# Shaping a minibinder for a transglutaminase C-terminal domain

Our target was the transglutaminase C-terminal domain-containing protein from Lepisosteus oculatus.

Target sequence: MTVNIKADSICYNGVCAEDFWSENRDVEVQPQKEITIPILIPYSKYEGHVLENKIMRVEALTHLPWNNRGFFTSKNMFLSRPTLSLKTTGPPVLFGEMVAELVVENMTAETLKDCTVTLTGPGLLKCPQETGVPALGPNRRLRVQIPFEPFEAGQRVLMADFNCSLFQHVRGCSTVHVQH

Starting minibinder: MKKDIYIFLTFRPLDDKGKYVFEMIIIERDDDGKEKVLFSETIYVDDDDDFLKLLRLFRFKKKKN

Predicted complex (target, then binder):
Amino acid sequence: MTVNIKADSICYNGVCAEDFWSENRDVEVQPQKEITIPILIPYSKYEGHVLENKIMRVEALTHLPWNNRGFFTSKNMFLSRPTLSLKTTGPPVLFGEMVAELVVENMTAETLKDCTVTLTGPGLLKCPQETGVPALGPNRRLRVQIPFEPFEAGQRVLMADFNCSLFQHVRGCSTVHVQH
Amino acid sequence: MKKDIYIFLTFRPLDDKGKYVFEMIIIERDDDGKEKVLFSETIYVDDDDDFLKLLRLFRFKKKKN
């Protein structure tokens, strides 16, 4: 049996930024015997590749030479970093009263301190809106609601940034199609 | 903050007729030995139909030129 393991860094838009790990193993398999193959990716090997909202993708490809069958599995993971999602509600029209809902999720074991959120968007906000938010404990969520009124029609992008003492530029975005 | 990633790939026979399970478990482990399961997937392999499922998944991952 052969096993190929790959780890990539991926941006939020799904573009592969970097292959940083590849390992092949030839493993003897006996009938009616279970086998478990452990693979270690140390922090030192991935820390430089999975920065600033990048995702680690792990892919496993197994080949069975006696019947020429293969198995493939793939998983995208956030590795102990906070995440930020952004949604909008309200009428997407010029001068419509809209609300941006930001959700920060702390999936780390650390308490996030000195936390700020910043919302920007040309044609949606005349200036960046920054606000401090409470400290966010492990495995907790933070919700922030920011009202805004579009003042330019067309396809517009809201961008949110979350910053704290341990993590910077945790980003989320949303597209707003503003009608007249 | 420093967490190692462990990946466990298990190949488990279910019977003597060529049925088996492929399992991938991914965990993170911190300096204190604390573990968190990030992902677990189990693929039951029974016949040629399971091979076709894997081929369809592989095709879906898409060719980009």
């Amino acid at each position: 049996m052969t096993v190929n393991i790959k780890a990539d860094s991926i941006c939020y838009n799904g573009v592969c930024a970097e292959d940083f790990w590849s390992e092949n193993r030839d493993v003897e398999v006996q009938p009616q015997k279970e086998i478990t193959i452990p693979i270690l990716i140390p922090y030192s090997k991935y820390e430089g590749h999975v920065l600033e909202n990048k995702i680690m993708r792990v892919e496993a490809l197994t080949h069975l030479p006696w019947n020429n069958r293969g198995f493939f599995t793939s998983k995208n993971m956030f590795l102990s970093r906070p995440t930020l999602s952004l949604k909008t509600t309200g009428p997407p029209v010029l001068f419509g009263e809209m609300v941006a809902e930001l959700v920060v999720e702390n999936m780390t074991a650390e308490t996030l301190k000195d936390c700020t959120v910043t919302l920007t968007g040309p044609g949606l906000l005349k200036c960046p809106q920054e606000t401090g938010v409470p400290a966010l404990g492990p495995n907790r969520r933070l919700r922030v609601q920011i009202p805004f009124e579009p003042f330019e029609a067309g396809q517009r992008v809201l961008m949110a940034d979350f910053n704290c003492s341990l993590f910077q530029h945790v980003r989320g975005c949303s597209t707003v199609h503003v009608q007249h | 903050m420093k967490k190692d990633i462990y990946i466990f790939l298990t190949f488990r026979p279910l019977d003597d007729k060529g049925k088996y399970v492929f399992e991938m478990i991914i965990i993170e482990r911190d300096d204190d030995g604390k573990e968190k399961v990030l992902f677990s997937e189990t693929i039951y392999v029974d016949d040629d139909d399971d091979f076709l499922k894997l081929l369809r998944l592989f095709r879906f991952k898409k060719k980009k030129n």

Every structure, and every verdict on whether binding rose, fell or held, was computed rather than measured.

## The binder's first strand

We began with P13M, I43L and D50L. Compared with the starting design, our incumbent, this binder showed no real change in predicted affinity. On its first strand, M13 touched target P31 where proline had touched Q32 and K33. Binder L50 reached target R69 and G70, while L43 found no steady partner.

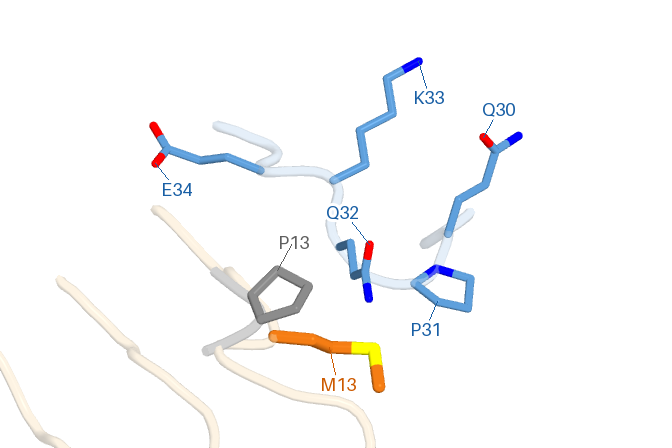
P13M beside target P31, Q32 and K33, with the old side chain gray, the new one orange and the target blue. In every panel, a dashed line is a polar contact in that particular model; a bond that most other predictions lack is treated as absent in the text.

All told, the K3M, D4S and L9F variant was predicted to bind more weakly. Binder M3 kept a backbone hydrogen bond to target Y46, but S4 only grazed target L40, P42 and Y43, which aspartate had engaged. Binder F9 added target I39, and the binder shifted. Either the looser strand end or the bulkier ring could have been responsible.

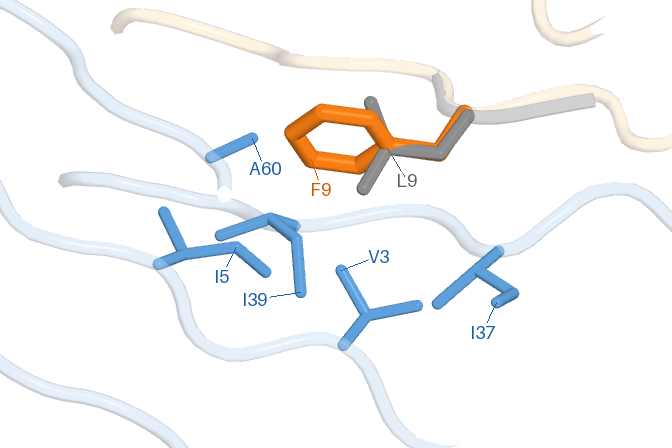
L9F among target I5, I37, I39 and A60.

For the F8L, P13V and F58M variant, computed affinity held steady. Valine has the backbone NH that proline lacks, and binder V13 formed backbone hydrogen bonds with target Q32 and K33. Meanwhile binder L8 lost target T36, and M58 stayed against target F72. Gains and losses may have cancelled as the binder resettled.

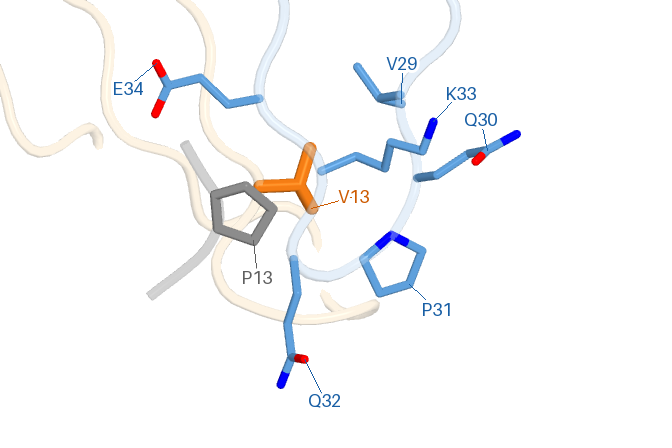
P13V along the target stretch from V29 to E34.

Against the incumbent, the binder carrying F11Y, M24F and E41Y lost predicted affinity. Binder F11 had nestled among target M1, V29 and L64; of these, tyrosine kept only M1, perhaps because its hydroxyl suited that greasy patch poorly. Binder F24 gained target A60, but Y41 gave up glutamate's hydrogen bond to target T73.

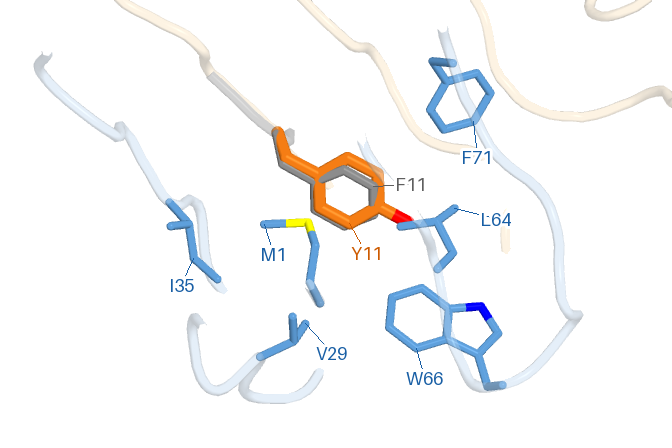
F11Y near target M1, V29, I35 and L64.

Taken together, I7V, L9F and F58G weakened modelled binding. The shorter binder V7 kept its backbone bond but lost side-chain contact with target I39 and I41. Binder F9 again reached I39, and glycine in the binder's helix let go of target F72. Thinner hydrophobic packing was a plausible cause, though no swap could be singled out.

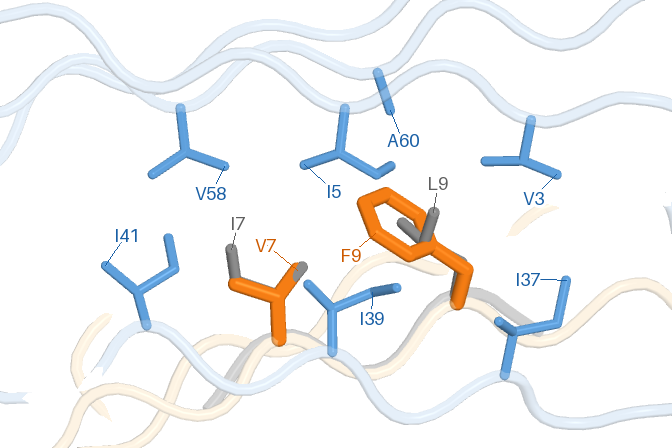
L9F and I7V facing target I39, I41, V58 and A60.

## The face around target V58 and F71

With D4N, F22L and K61R, predicted affinity stayed about level. Binder N4 preserved aspartate's contacts with target L40, P42 and Y43, suggesting that shape and hydrogen bonding mattered more there than charge. Binder L22 met target F71 as binder Y20 left it. Binder R61 formed a salt bridge with target E59 but sat near the target's positive R57, possibly offsetting the attraction.

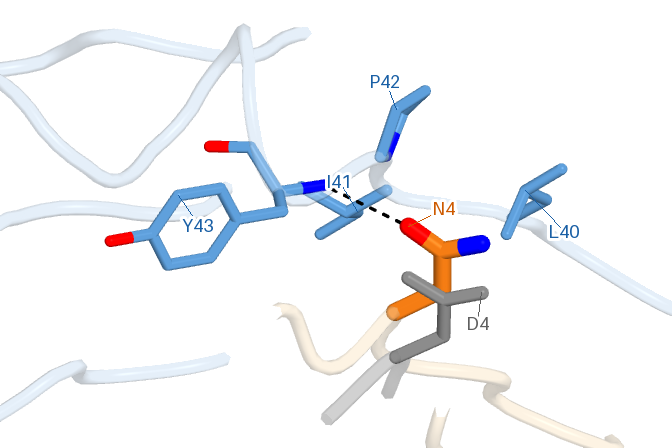
D4N beside target L40, P42 and Y43.

Relative to the incumbent, the binder carrying I7R, Y20H and M24Q showed a large loss of predicted affinity. It could not be placed reliably, so we had only the old contacts to reason from. Binder I7 had lain against target I39, I41 and V58, Y20 against target L64 and F71, and M24 against target T73. Burying arginine's charge among hydrophobic side chains was a likely cost.

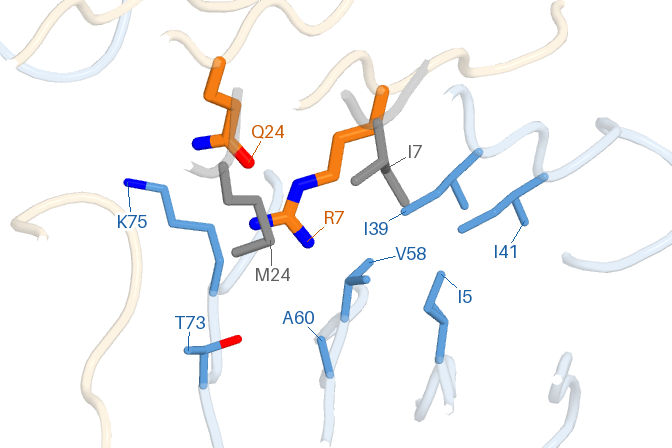
I7R and M24Q with target I39, I41, V58 and T73.

Overall, the I5Y, F11V and Y20F variant was expected to bind no differently. Binder Y5 added target M56 and M77, and F20 added target M1 and W66, while the smaller V11 lost target L64. Elsewhere, binder L9 slipped off target A60. The wider aromatic contacts brought no net benefit, and the starting design stayed.

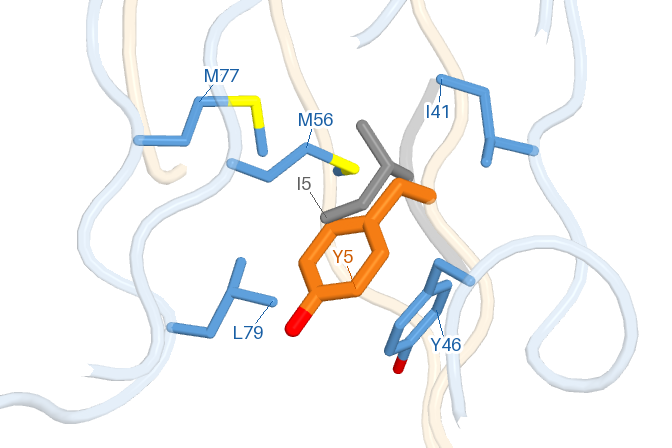
I5Y among target Y46, M56, M77 and L79.

For the I5K, L9F and R12W variant, computed affinity declined steeply, and no trustworthy arrangement of the complex emerged. Lysine put a charge where binder I5 had touched target Y46 and L79, and tryptophan could not reproduce binder R12's salt bridge to target E34. Every variant containing L9F had now fared worse, though that swap was never tested alone.

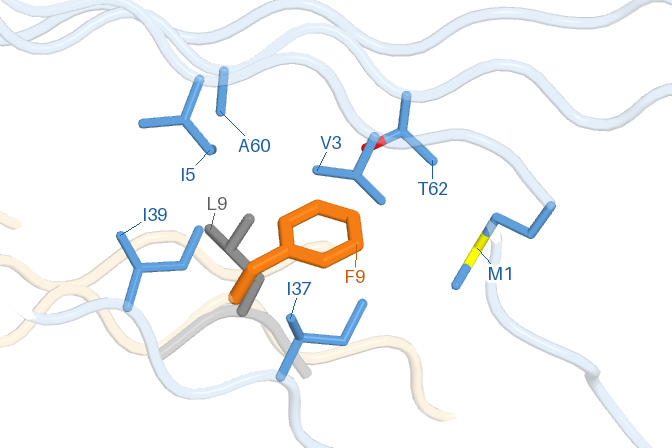
L9F near target I5, I39 and A60, with the variant laid onto the earlier design's pose.

Next came T10H, P13Q and I26L, which lowered predicted affinity relative to the incumbent. Binder H10 added a hydrogen bond to target E34, but Q13 hardly reached the target and L26 lost target V58. As the binder shifted, its I7, L9 and F11 each lost a hydrophobic contact. An extra polar bond apparently could not pay for that.

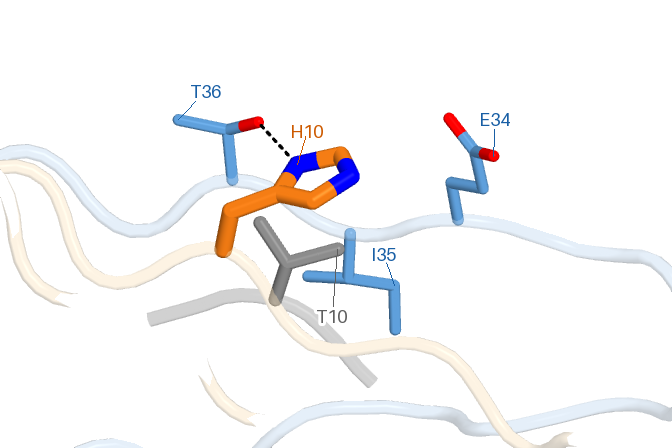
T10H across from target E34, I35 and T36.

## The binder's helix and the ends of its first strand

On balance, the K2N, R12Q and L54Y variant was modelled to bind about as well as the incumbent. Binder N2 still rested on target Y43, and Q12 still touched target E34 without the salt bridge, so that charge pair seemed dispensable. In the helix, binder Y54 extended leucine's contact with target F71 to G70 and F72.

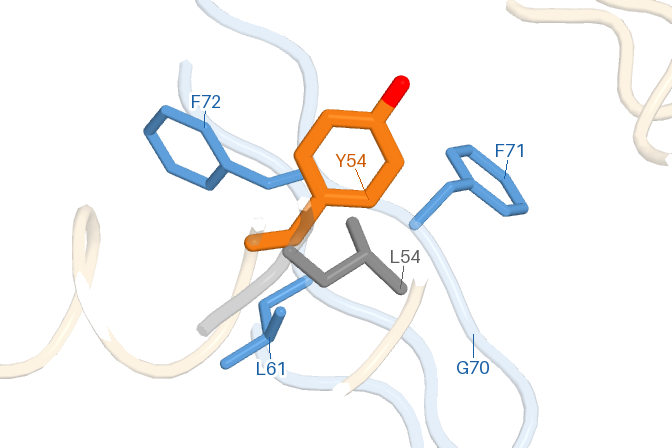
L54Y beside target G70, F71 and F72, with the old binder laid onto the new pose.

With F11W, P13E and K61R, expected affinity was essentially unchanged. The larger binder W11 reached target F71, but binder Y20 lost both F71 and L64, as though the two rings competed for one surface. Binder E13 hydrogen-bonded to the backbone of target Q32, and R61 again met both target E59 and the like-charged R57.

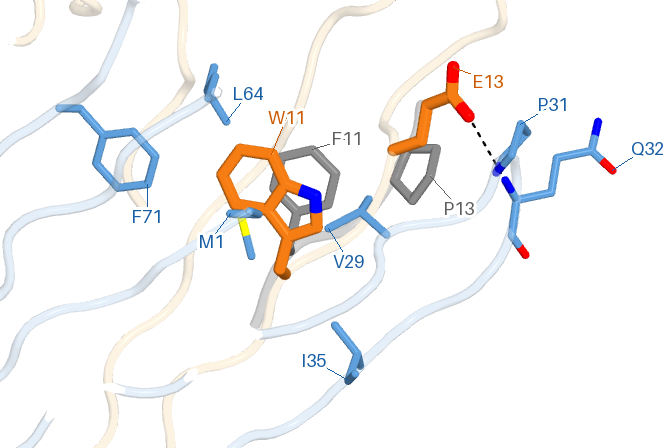
F11W and P13E with target M1, P31, Q32, L64 and F71.

Set beside the incumbent, the binder carrying K2L, D4P and I7L showed a drop in computed affinity. Binder L2 added target S44, but P4 lost target P42 and the hydrogen bond to Y43. Binder L7 no longer reached target I41, and the binder moved. Proline generally fits strands poorly, and leucine's different branching may also have hurt.

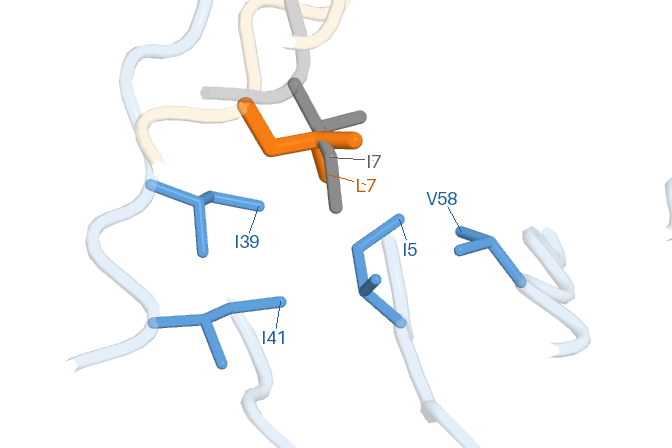
I7L among target I5, I39, I41 and V58.

All told, the K2W, I26M and F51L variant was predicted to bind less tightly. Binder W2 and M26 kept their predecessors' partners, while L51 moved from target R69 to G70 and F71. Those local contacts did not explain the decline. A possible clue lay elsewhere: binder F11 and Y20 both lost target L64, and Y20 also lost F71.

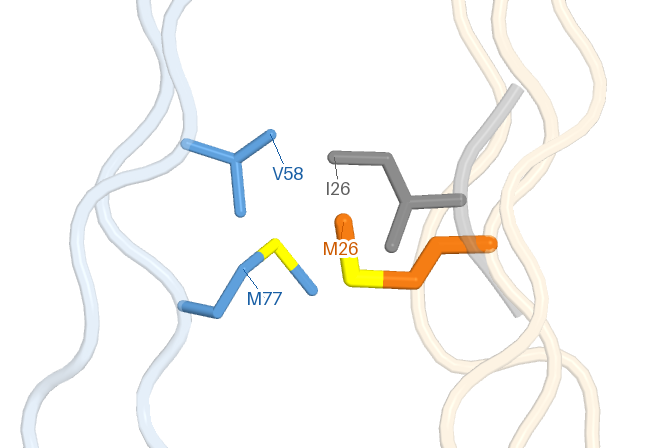
I26M against target V58 and M77.

## The target's surface from L61 to T73

For the F11V, I43K and D46Y variant, predicted affinity improved, making it the new incumbent. Binder K43 lay against target F71, where isoleucine had only brushed F72 and T73; lysine's long hydrocarbon stem can suit an aromatic ring. Binder V11 lost target V29 and L64, Y46 had no stable partner, and F51 gained target L61 and H63. F11V had also appeared in a neutral variant, so the credit belonged to the combination.

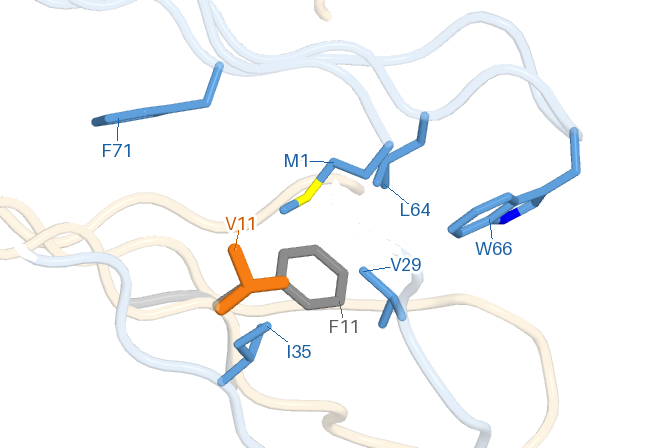
F11V near target M1, V29, I35 and L64.

Compared with this new incumbent, the binder carrying V11L, F51Y and L54A showed no clear change in modelled affinity. Binder L11 regained target L64, and Y51 added target G70 and a backbone hydrogen bond with N68. Binder A54, however, only skimmed target G70, F71 and F72, which leucine had covered. The trade seemed even, and these swaps were not kept.

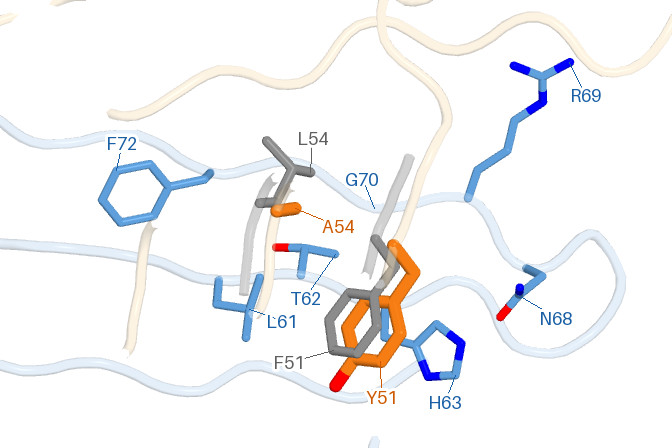
F51Y and L54A facing target L61, H63, N68, G70 and F72.

Taken together, F22Q, D47T and D48P strengthened predicted binding and were carried forward. Binder F22 had leaned on target T62, L64, G70 and F71; glutamine kept F71 and hydrogen-bonded to T62 and T73. Where binder D47 had been idle, threonine touched target F71 and bonded to the backbones of G70 and F72. Binder P48 gave up a salt bridge to target R69, and as the binder shifted, its I7 and L9 lost some packing. The new hydrogen bonds plausibly outweighed those losses.

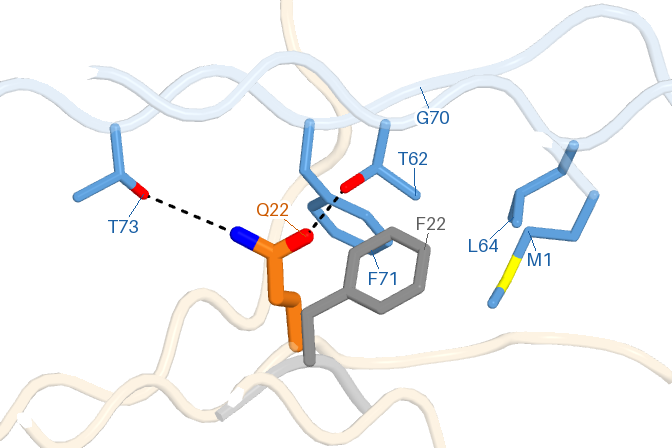
F22Q among target T62, F71 and T73.

## The interface as a whole

That variant was the best overall, predicted to bind far better than the start. It carried F11V, F22Q, I43K, D46Y, D47T and D48P.

Final sequence: MKKDIYIFLTVRPLDDKGKYVQEMIIIERDDDGKEKVLFSETKYVYTPDDFLKLLRLFRFKKKKN

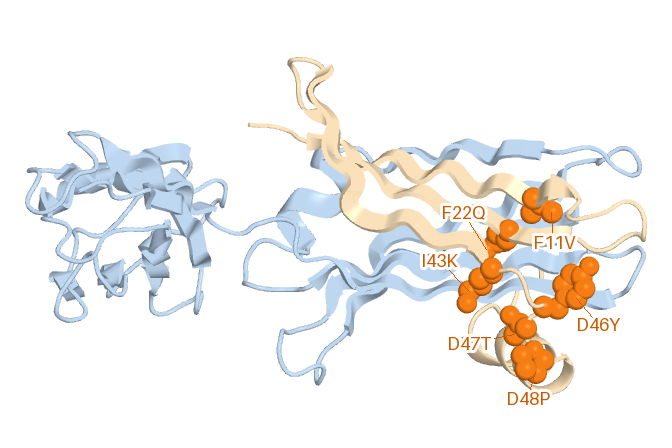
The final complex, with the target pale blue, the binder pale orange and side chains that differ from the start as orange spheres.

So what did this target want? The predictions favored a binder strand whose positions 5, 7, 9 and 11 paired, backbone to backbone, with target I41, I39, I37 and I35. Along it they favored aspartate or asparagine at 4, isoleucine or tyrosine at 5, isoleucine at 7 and leucine at 9. Binder position 11 accepted nonpolar side chains from valine to tryptophan, and 13 tolerated several kinds.

Beyond that strand, they favored binder I26 against target V58 and M77, and a mixed grip around target F71: a hydrogen-bonding glutamine at binder 22, a long lysine at 43 and threonine at 47. In the best design, the binder's helix also laid L52 and L55 against target L61.

With the caution that swaps always came in groups, the predictions argued against positive charge at binder 5 or 7, smaller or differently branched side chains at 7, phenylalanine at 9, and serine or proline at 4.